Student: The target is the RNA polymerase alpha subunit C-terminal domain-containing protein from Paenibacillus.

Target sequence: MKQNATLKFLFPVPKVFYPFPIHFLRIAAPEPSSKSISRILNSLQENNYMTIDDVVNTSPADLVKSRNFGEKGLIVLFILLKTISQKPELVLKTEILEQPLRGQVERLKRMPLVKNQLIELGIEI

Starting minibinder: SRIEELVERAEEKAEEKGIPVSEDAREAIILYYEFKAAGKEPSESERERIERLLERFLEELER

Structure prediction before any mutation:
């Protein structure tokens, strides 16, 4: 009957990041090269969570129903979302991302609307 | 459990108000999910802390 709230009510992820691909969250990982991070982000994408918008509009209960994604993956996702919410300036560290992801994120950052929203957060690009 | 009830109420209230939970409530909720994922019970002090943070958030929203 009662549904758990979606992640946007647990984590105040800046809306400027909602169109960013889910793999962008790797930038928020303690060890960005970690294969376990890659596996978790890949499984989200395989379950059609392509952007941060897709993920934050889903509940923890629905996320753990996903194939190859469980409660341990959920905790990792929580930490990534918490980190990007606390440190949105991490968007400046795209050099740790591999292509084509790095290029995709750089193109998003250049869009006037995205750039203006980042400036409003105090982030100079 | 008491913690589970409080987490559910905090999430429901945040959604109702259209705002994210407070930072302290978020910390408590993350801890709850961590214990659940590990299949472990929090200590008495951890349980009291989680409950206190959630109860404070709920009280603040009711004012």
């Amino acid at each position: 009957m009662k549904q758990n709230a979606t992640l946007k009510f647990l984590f105040p992820v800046p809306k400027v990041f909602y169109p960013f691909p889910i793999h962008f969250l790797r930038i928020a990982a303690p060890e960005p090269s970690s294969k376990s991070i890659s596996r978790i982000l890949n499984s989200l994408q395989e379950n059609n969570y392509m952007t941060i918008d897709d993920v934050v509009n889903t509940s923890p209960a629905d996320l753990v129903k996903s194939r190859n994604f469980g409660e341990k993956g959920l905790i990792v996702l929580f930490i990534l979302l918490k980190t990007i919410s606390q440190k949105p300036e991490l968007v400046l560290k795209t050099e740790i991302l591999e292509q084509p992801l790095r290029g995709q994120v750089e193109r998003l950052k250049r869009m006037p609307l995205v750039k203006n929203q980042l400036i409003e957060l105090g982030i100079e690009i | 459990s008491r913690i589970e009830e409080l987490v559910e109420r905090a999430e429901e209230k945040a959604e109702e108000k259209g705002i994210p939970v407070s930072e302290d409530a978020r910390e408590a909720i993350i801890l709850y999910y961590e214990f659940k994922a590990a299949g472990k019970e929090p200590s008495e002090s951890e349980r009291e802390r989680i409950e206190r943070l959630l109860e404070r958030f709920l009280e603040e929203l009711e004012r």

All structures and binding outcomes here are computer predictions, not measurements.

Is it correct to say that the E15L variant outperforms the starting design in binding the target?

Tutor: No, it is predicted to underperform by a wide margin. Glu15, in the binder's first helix, rests against target Ala5 and Phe9. Leucine keeps only the Phe9 contact, and binder Glu11 and Ile29 both lose touch with target Leu10. A more hydrophobic side chain seems to unsettle the fit along this target loop. The starting design remains the parent sequence.

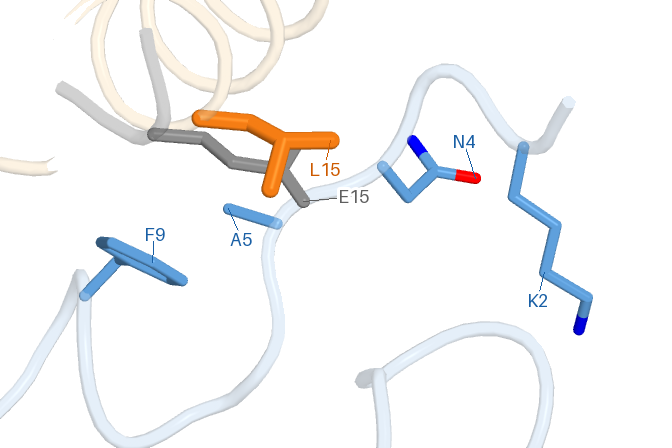
E15L beside target Ala5 and Phe9, with the old side chain gray, the new one orange and target residues blue. Throughout, dashed lines are the polar contacts of just the one model drawn; a bond that most other predictions lack is treated as absent in the text.

Student: Does R26N weaken binding?

Tutor: Yes, predicted binding falls sharply. Arg26, in the binder's second helix, hydrogen-bonds to the backbone of target Leu10 and lies against Leu10, Phe11 and Pro12. With asparagine, the binder cannot be placed reliably. The much shorter side chain may be unable to reach that backbone.

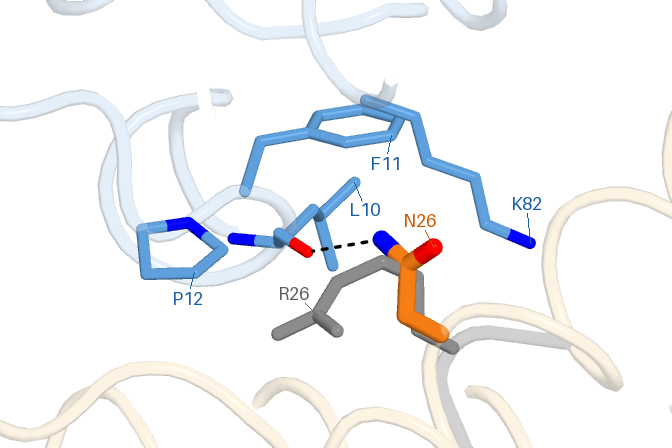
R26N with target Leu10, Phe11 and Pro12.

Student: Weaker or stronger: the binder with E12I and G18Y?

Tutor: Weaker, by prediction. In the first helix, binder Glu12 forms a salt bridge with target Lys2, whereas isoleucine only grazes Lys2 and Gln3. In the binder's loop, Tyr18 settles against target Phe9, which glycine hardly reaches. Losing the charge pair may outweigh that gain, but the two edits cannot be judged separately.

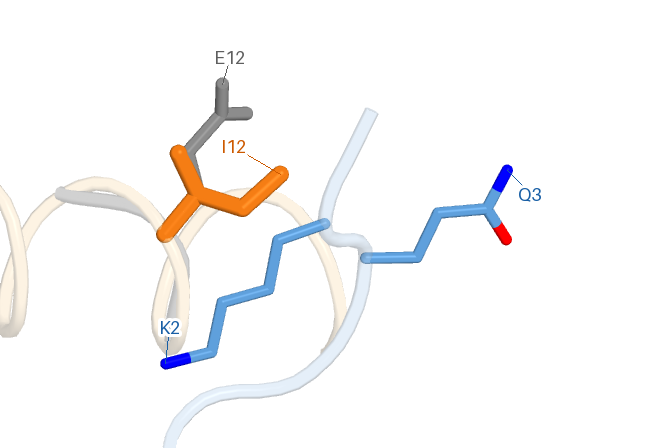
E12I with target Lys2 and Gln3.

Student: Tighter or looser binding after A37Y?

Tutor: Looser, as modelled. Ala37 in the binder's second helix touches target Glu71, and tyrosine adds target Val64 and Leu74. Elsewhere, the binder gains contacts with target Asn4 and Phe78, but its Glu11, Glu15 and Tyr33 part from target Leu10, Ala5 and Leu74, respectively. The bulky ring may make room for itself at the expense of existing contacts.

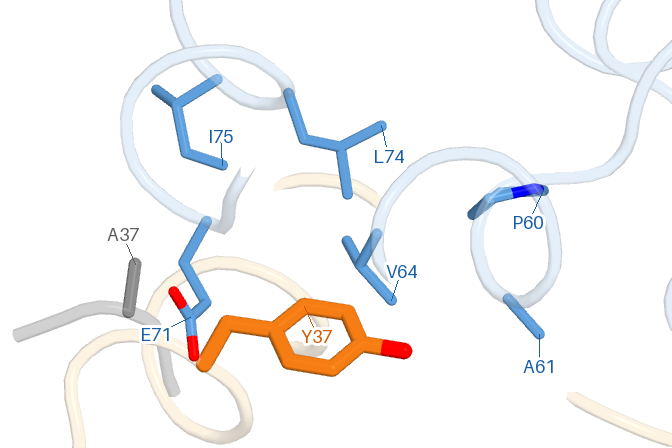
A37Y with target Val64, Glu71 and Leu74.

Student: Is it fair to say that the E8Y variant outperforms the parent sequence?

Tutor: No, it is expected to underperform. Glu8, in the binder's first helix, has no stable partner on the target. Tyrosine merely brushes target Lys2 and Asn4, while binder Glu11 picks up a contact with Asn4. The ring finds little to hold, though these contacts do not explain the decline.

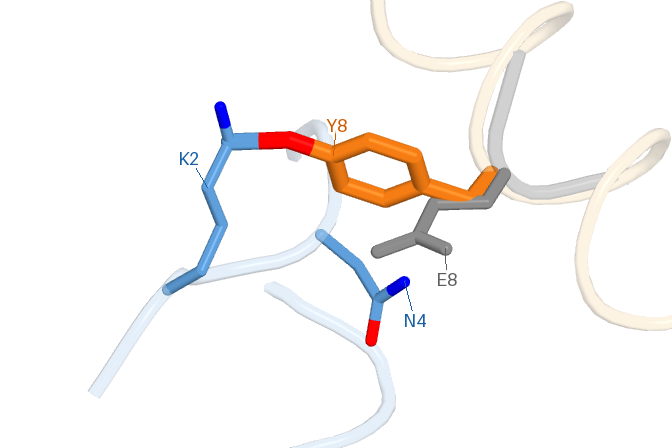
E8Y with target Lys2 and Asn4.

Student: Does I30V weaken binding?

Tutor: Yes, the predicted loss is large. Ile30, in the binder's second helix, sits against target Phe11. Valine, one carbon smaller, meets target Phe78 instead. This suggests that the position needs enough hydrophobic reach to hold Phe11.

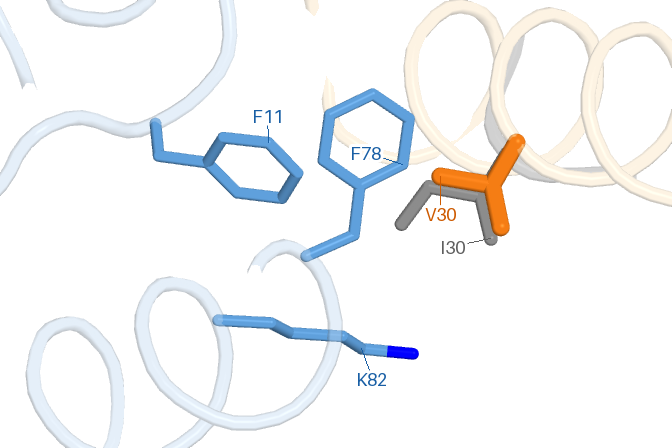
I30V with target Phe11 and Phe78.

Student: Is the binder weaker or stronger with E34Y?

Tutor: Much weaker, in the prediction. Glu34 of the binder's second helix lies against target Ile75, which tyrosine scarcely touches. Glutamate's flexible carbon stem can cover a hydrophobic residue while its charge stays in water, and a rigid ring may be unable to follow the same path.

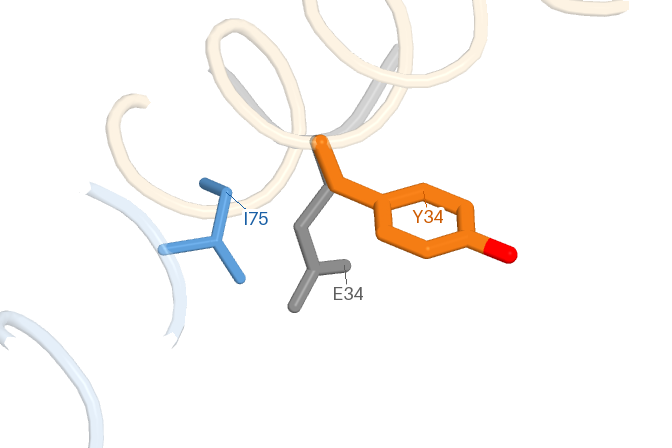
E34Y with target Ile75.

Student: Tighter or looser after R26Q?

Tutor: Tighter, as computed, so this variant becomes the parent sequence. Binder Gln26 keeps the hydrogen bond to the target's Leu10 backbone and the contact with Phe11, but gives up arginine's packing against Leu10 and Pro12. Along the same helix, binder Ile29 shifts from target Leu10 to Phe11, binder Ile30 gains target Phe78, and binder Tyr33 trades target Pro60 for Ile75. Glutamine is one carbon longer than asparagine, apparently enough to reach the backbone. Which change brings the gain is unclear.

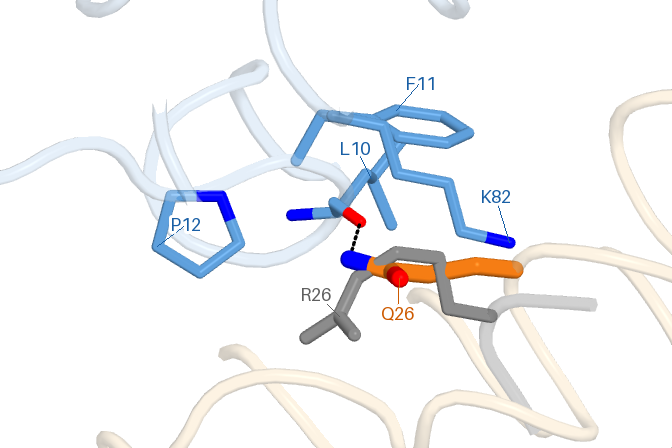
R26Q with target Leu10, Phe11 and Pro12.

Student: Is it correct that the P20F variant outperforms this parent sequence?

Tutor: Yes, it is predicted to bind better, and the edit is carried forward. Pro20, in the binder's loop, touches target Phe9 and Pro12. Phenylalanine keeps both and adds target Phe11, plausibly completing an aromatic cluster. Among other shifts, binder Glu15 gains a hydrogen bond to the backbone of target Thr6, and binder Gln26 reaches target Lys82.

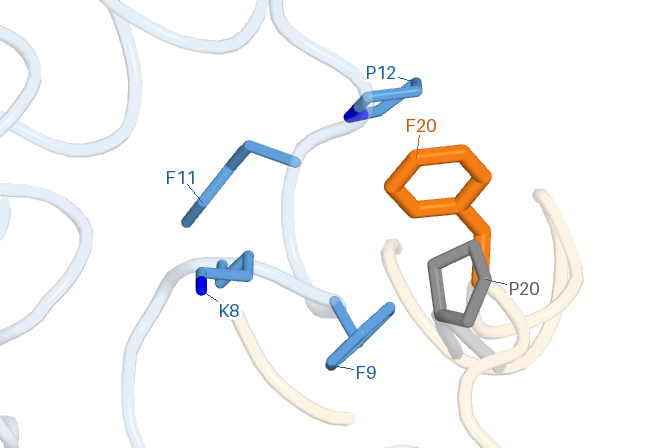
P20F with target Phe9, Phe11 and Pro12.

Student: Does Y33D weaken binding?

Tutor: Yes, severely, according to the prediction. Tyr33, in the binder's second helix, covers target Pro60, Leu74 and Phe78. The aspartate variant has no trustworthy bound arrangement, so its contacts are unknown. A small, charged side chain is probably a poor match for that hydrophobic patch.

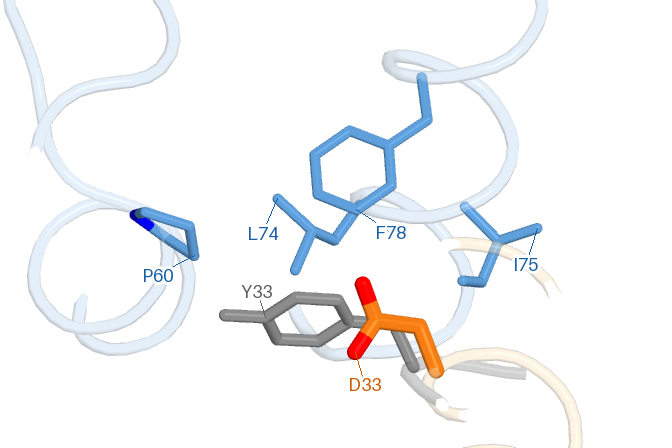
Y33D, overlaid on the parent sequence's pose, with target Pro60, Leu74 and Phe78.

Student: Weaker or stronger with Q26R, which restores the arginine?

Tutor: Neither, as predicted binding is about level, and Gln26 stays. Arginine regains packing against target Leu10 and Pro12 and drops Lys82, while both side chains bond to the Leu10 backbone. Glutamine's earlier advantage does not show with binder Phe20 present, so that shared hydrogen bond may matter more than which residue supplies it.

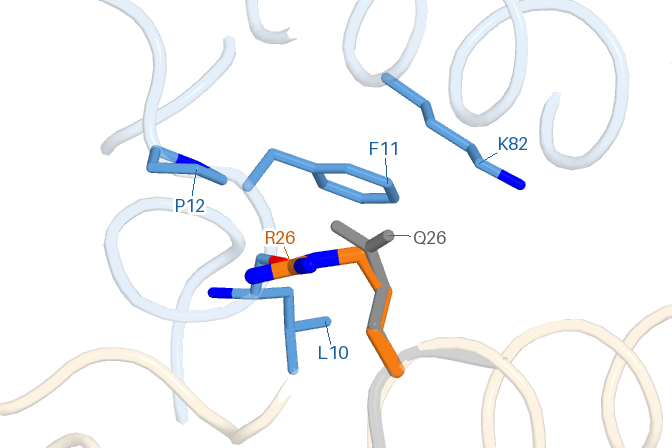
Q26R with target Leu10, Phe11, Pro12 and Lys82.

Student: Is binding tighter or looser after E15T?

Tutor: Looser, by prediction. Like binder Glu15, threonine touches target Ala5 and Phe9 and bonds to the Thr6 backbone, but it lacks glutamate's further hydrogen bond to Thr6. That loss may explain the decline, which comes despite a new salt bridge between binder Lys36 and target Glu71.

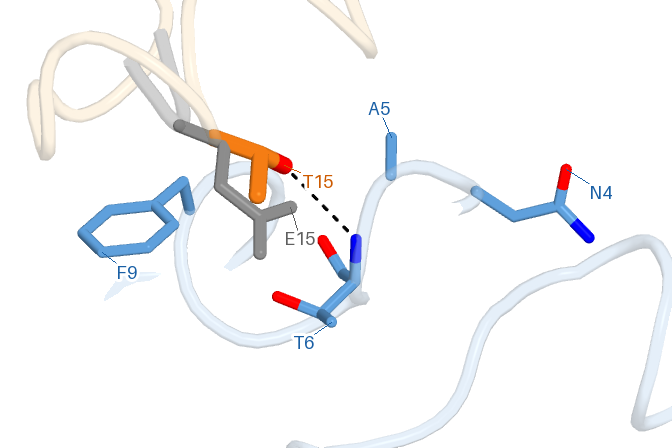
E15T with target Ala5, Thr6 and Phe9.

Student: Would you say the variant with E8F and I30M outperforms the parent sequence?

Tutor: Yes, its computed binding is better, and both edits are kept. Where binder Glu8 only skims target Lys2, phenylalanine rests on target Met1 and Gln3. Binder Met30 retains isoleucine's contact with target Phe11 and adds Phe78, Ile79 and Lys82, so its long, flexible chain spans the target's loop and helix. Binder Glu11 and Tyr33 also gain hydrogen bonds to target Gln3, and binder Lys36 forms a salt bridge with target Glu71. Neither edit appears alone, so the credit cannot be divided.

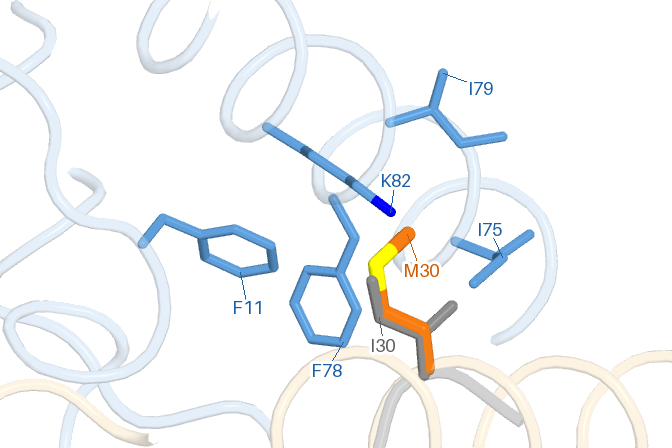
I30M with target Phe11, Phe78, Ile79 and Lys82.

Student: Do I19V and R63Q together weaken binding?

Tutor: No, predicted binding looks unaffected, and the parent sequence is retained. Both are loop positions in the binder. Residue 19 only grazes target Phe9 as either isoleucine or valine, and residue 63 has no lasting target contact before or after.

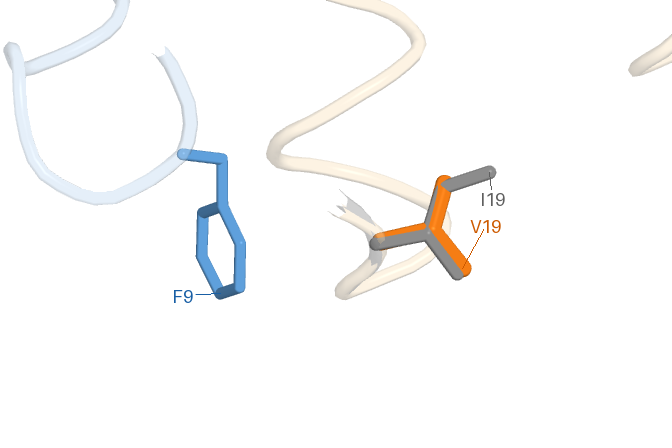
I19V with target Phe9.

Student: Weaker or stronger: the binder with F20L?

Tutor: Far weaker, as modelled. Leucine in the binder's loop still meets target Phe9 and Pro12 but, like the original proline, misses Phe11. Binder Phe8 also loses target Met1, and binder Glu11 loses target Gln3 and Leu10. Being hydrophobic seems insufficient here without the ring's reach and flat face.

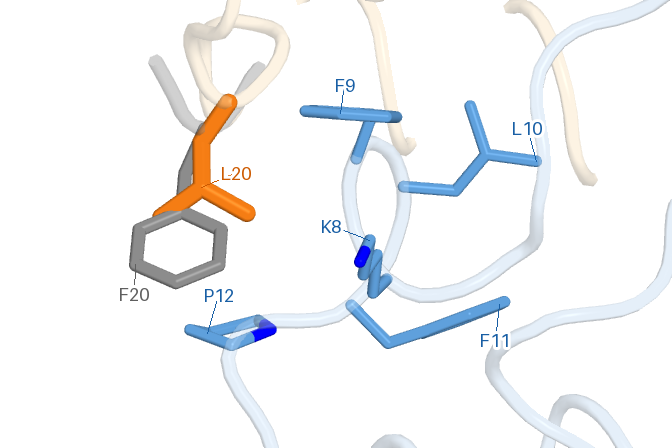
F20L with target Phe9, Phe11 and Pro12.

Student: Tighter or looser binding after I29L?

Tutor: Much looser, in the prediction. Ile29, in the binder's second helix, now makes only glancing contact with target Leu10. Leucine presses against it more fully, and binder Gln26 and Glu11 gain packing with target Leu10 and Ala5, respectively. However, binder Phe8 leaves target Met1 and Gln3, and Glu11 loses its hydrogen bond to Gln3. A closer local fit may displace the target's N-terminal end.

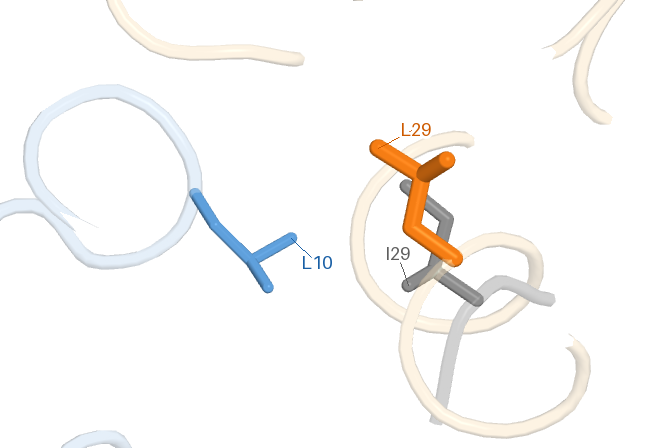
I29L with target Leu10.

Student: Which design comes out best overall?

Tutor: The one carrying E8F, P20F, R26Q and I30M. It is predicted to bind far better than the starting design, and its interface is modelled with confidence.

Final sequence: SRIEELVFRAEEKAEEKGIFVSEDAQEAIMLYYEFKAAGKEPSESERERIERLLERFLEELER

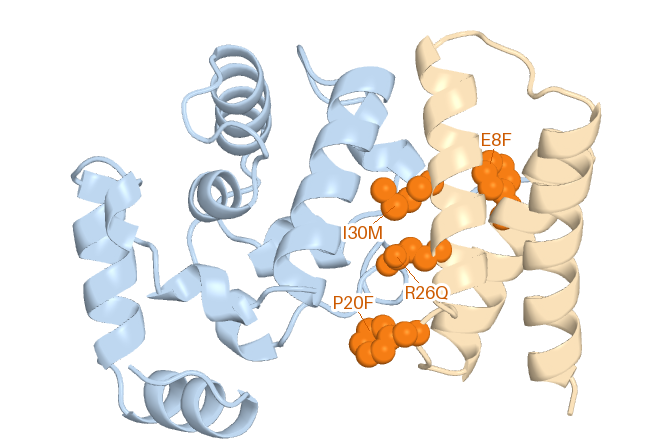
The whole final complex, with the target pale blue, the binder pale orange and the side chains changed by E8F, P20F, R26Q and I30M as orange spheres.

Student: What does this target want from a binder?

Tutor: The predictions favor holding the target's N-terminal loop and the neighboring helical surface together. Along the loop, they favor an aromatic ring at binder position 20 against target Phe9, Phe11 and Pro12, and a long hydrogen-bond donor at 26, glutamine or arginine, for the target's Leu10 backbone. Glutamate is preferred at binder position 15, where it bonds to target Thr6. Binder Val21, never edited, pairs its backbone with that of target Phe9.

On the helical side, they favor a long hydrophobic residue at binder position 30 that keeps hold of target Phe11, and tyrosine at 33 over target Pro60, Leu74 and Phe78. Binder Met30 is favored in combination with Phe8, which covers the target's N-terminus. Glutamate at 34 and a small alanine at 37 complete that face of the binder.

The predictions argue against the shorter replacements tried at binder positions 15, 20, 30 and 33, asparagine at 26, leucine at 29, and tyrosine at 8, 34 or 37. As positions 29 and 37 suggest, extra contact at one residue is a poor trade when it disturbs contacts elsewhere.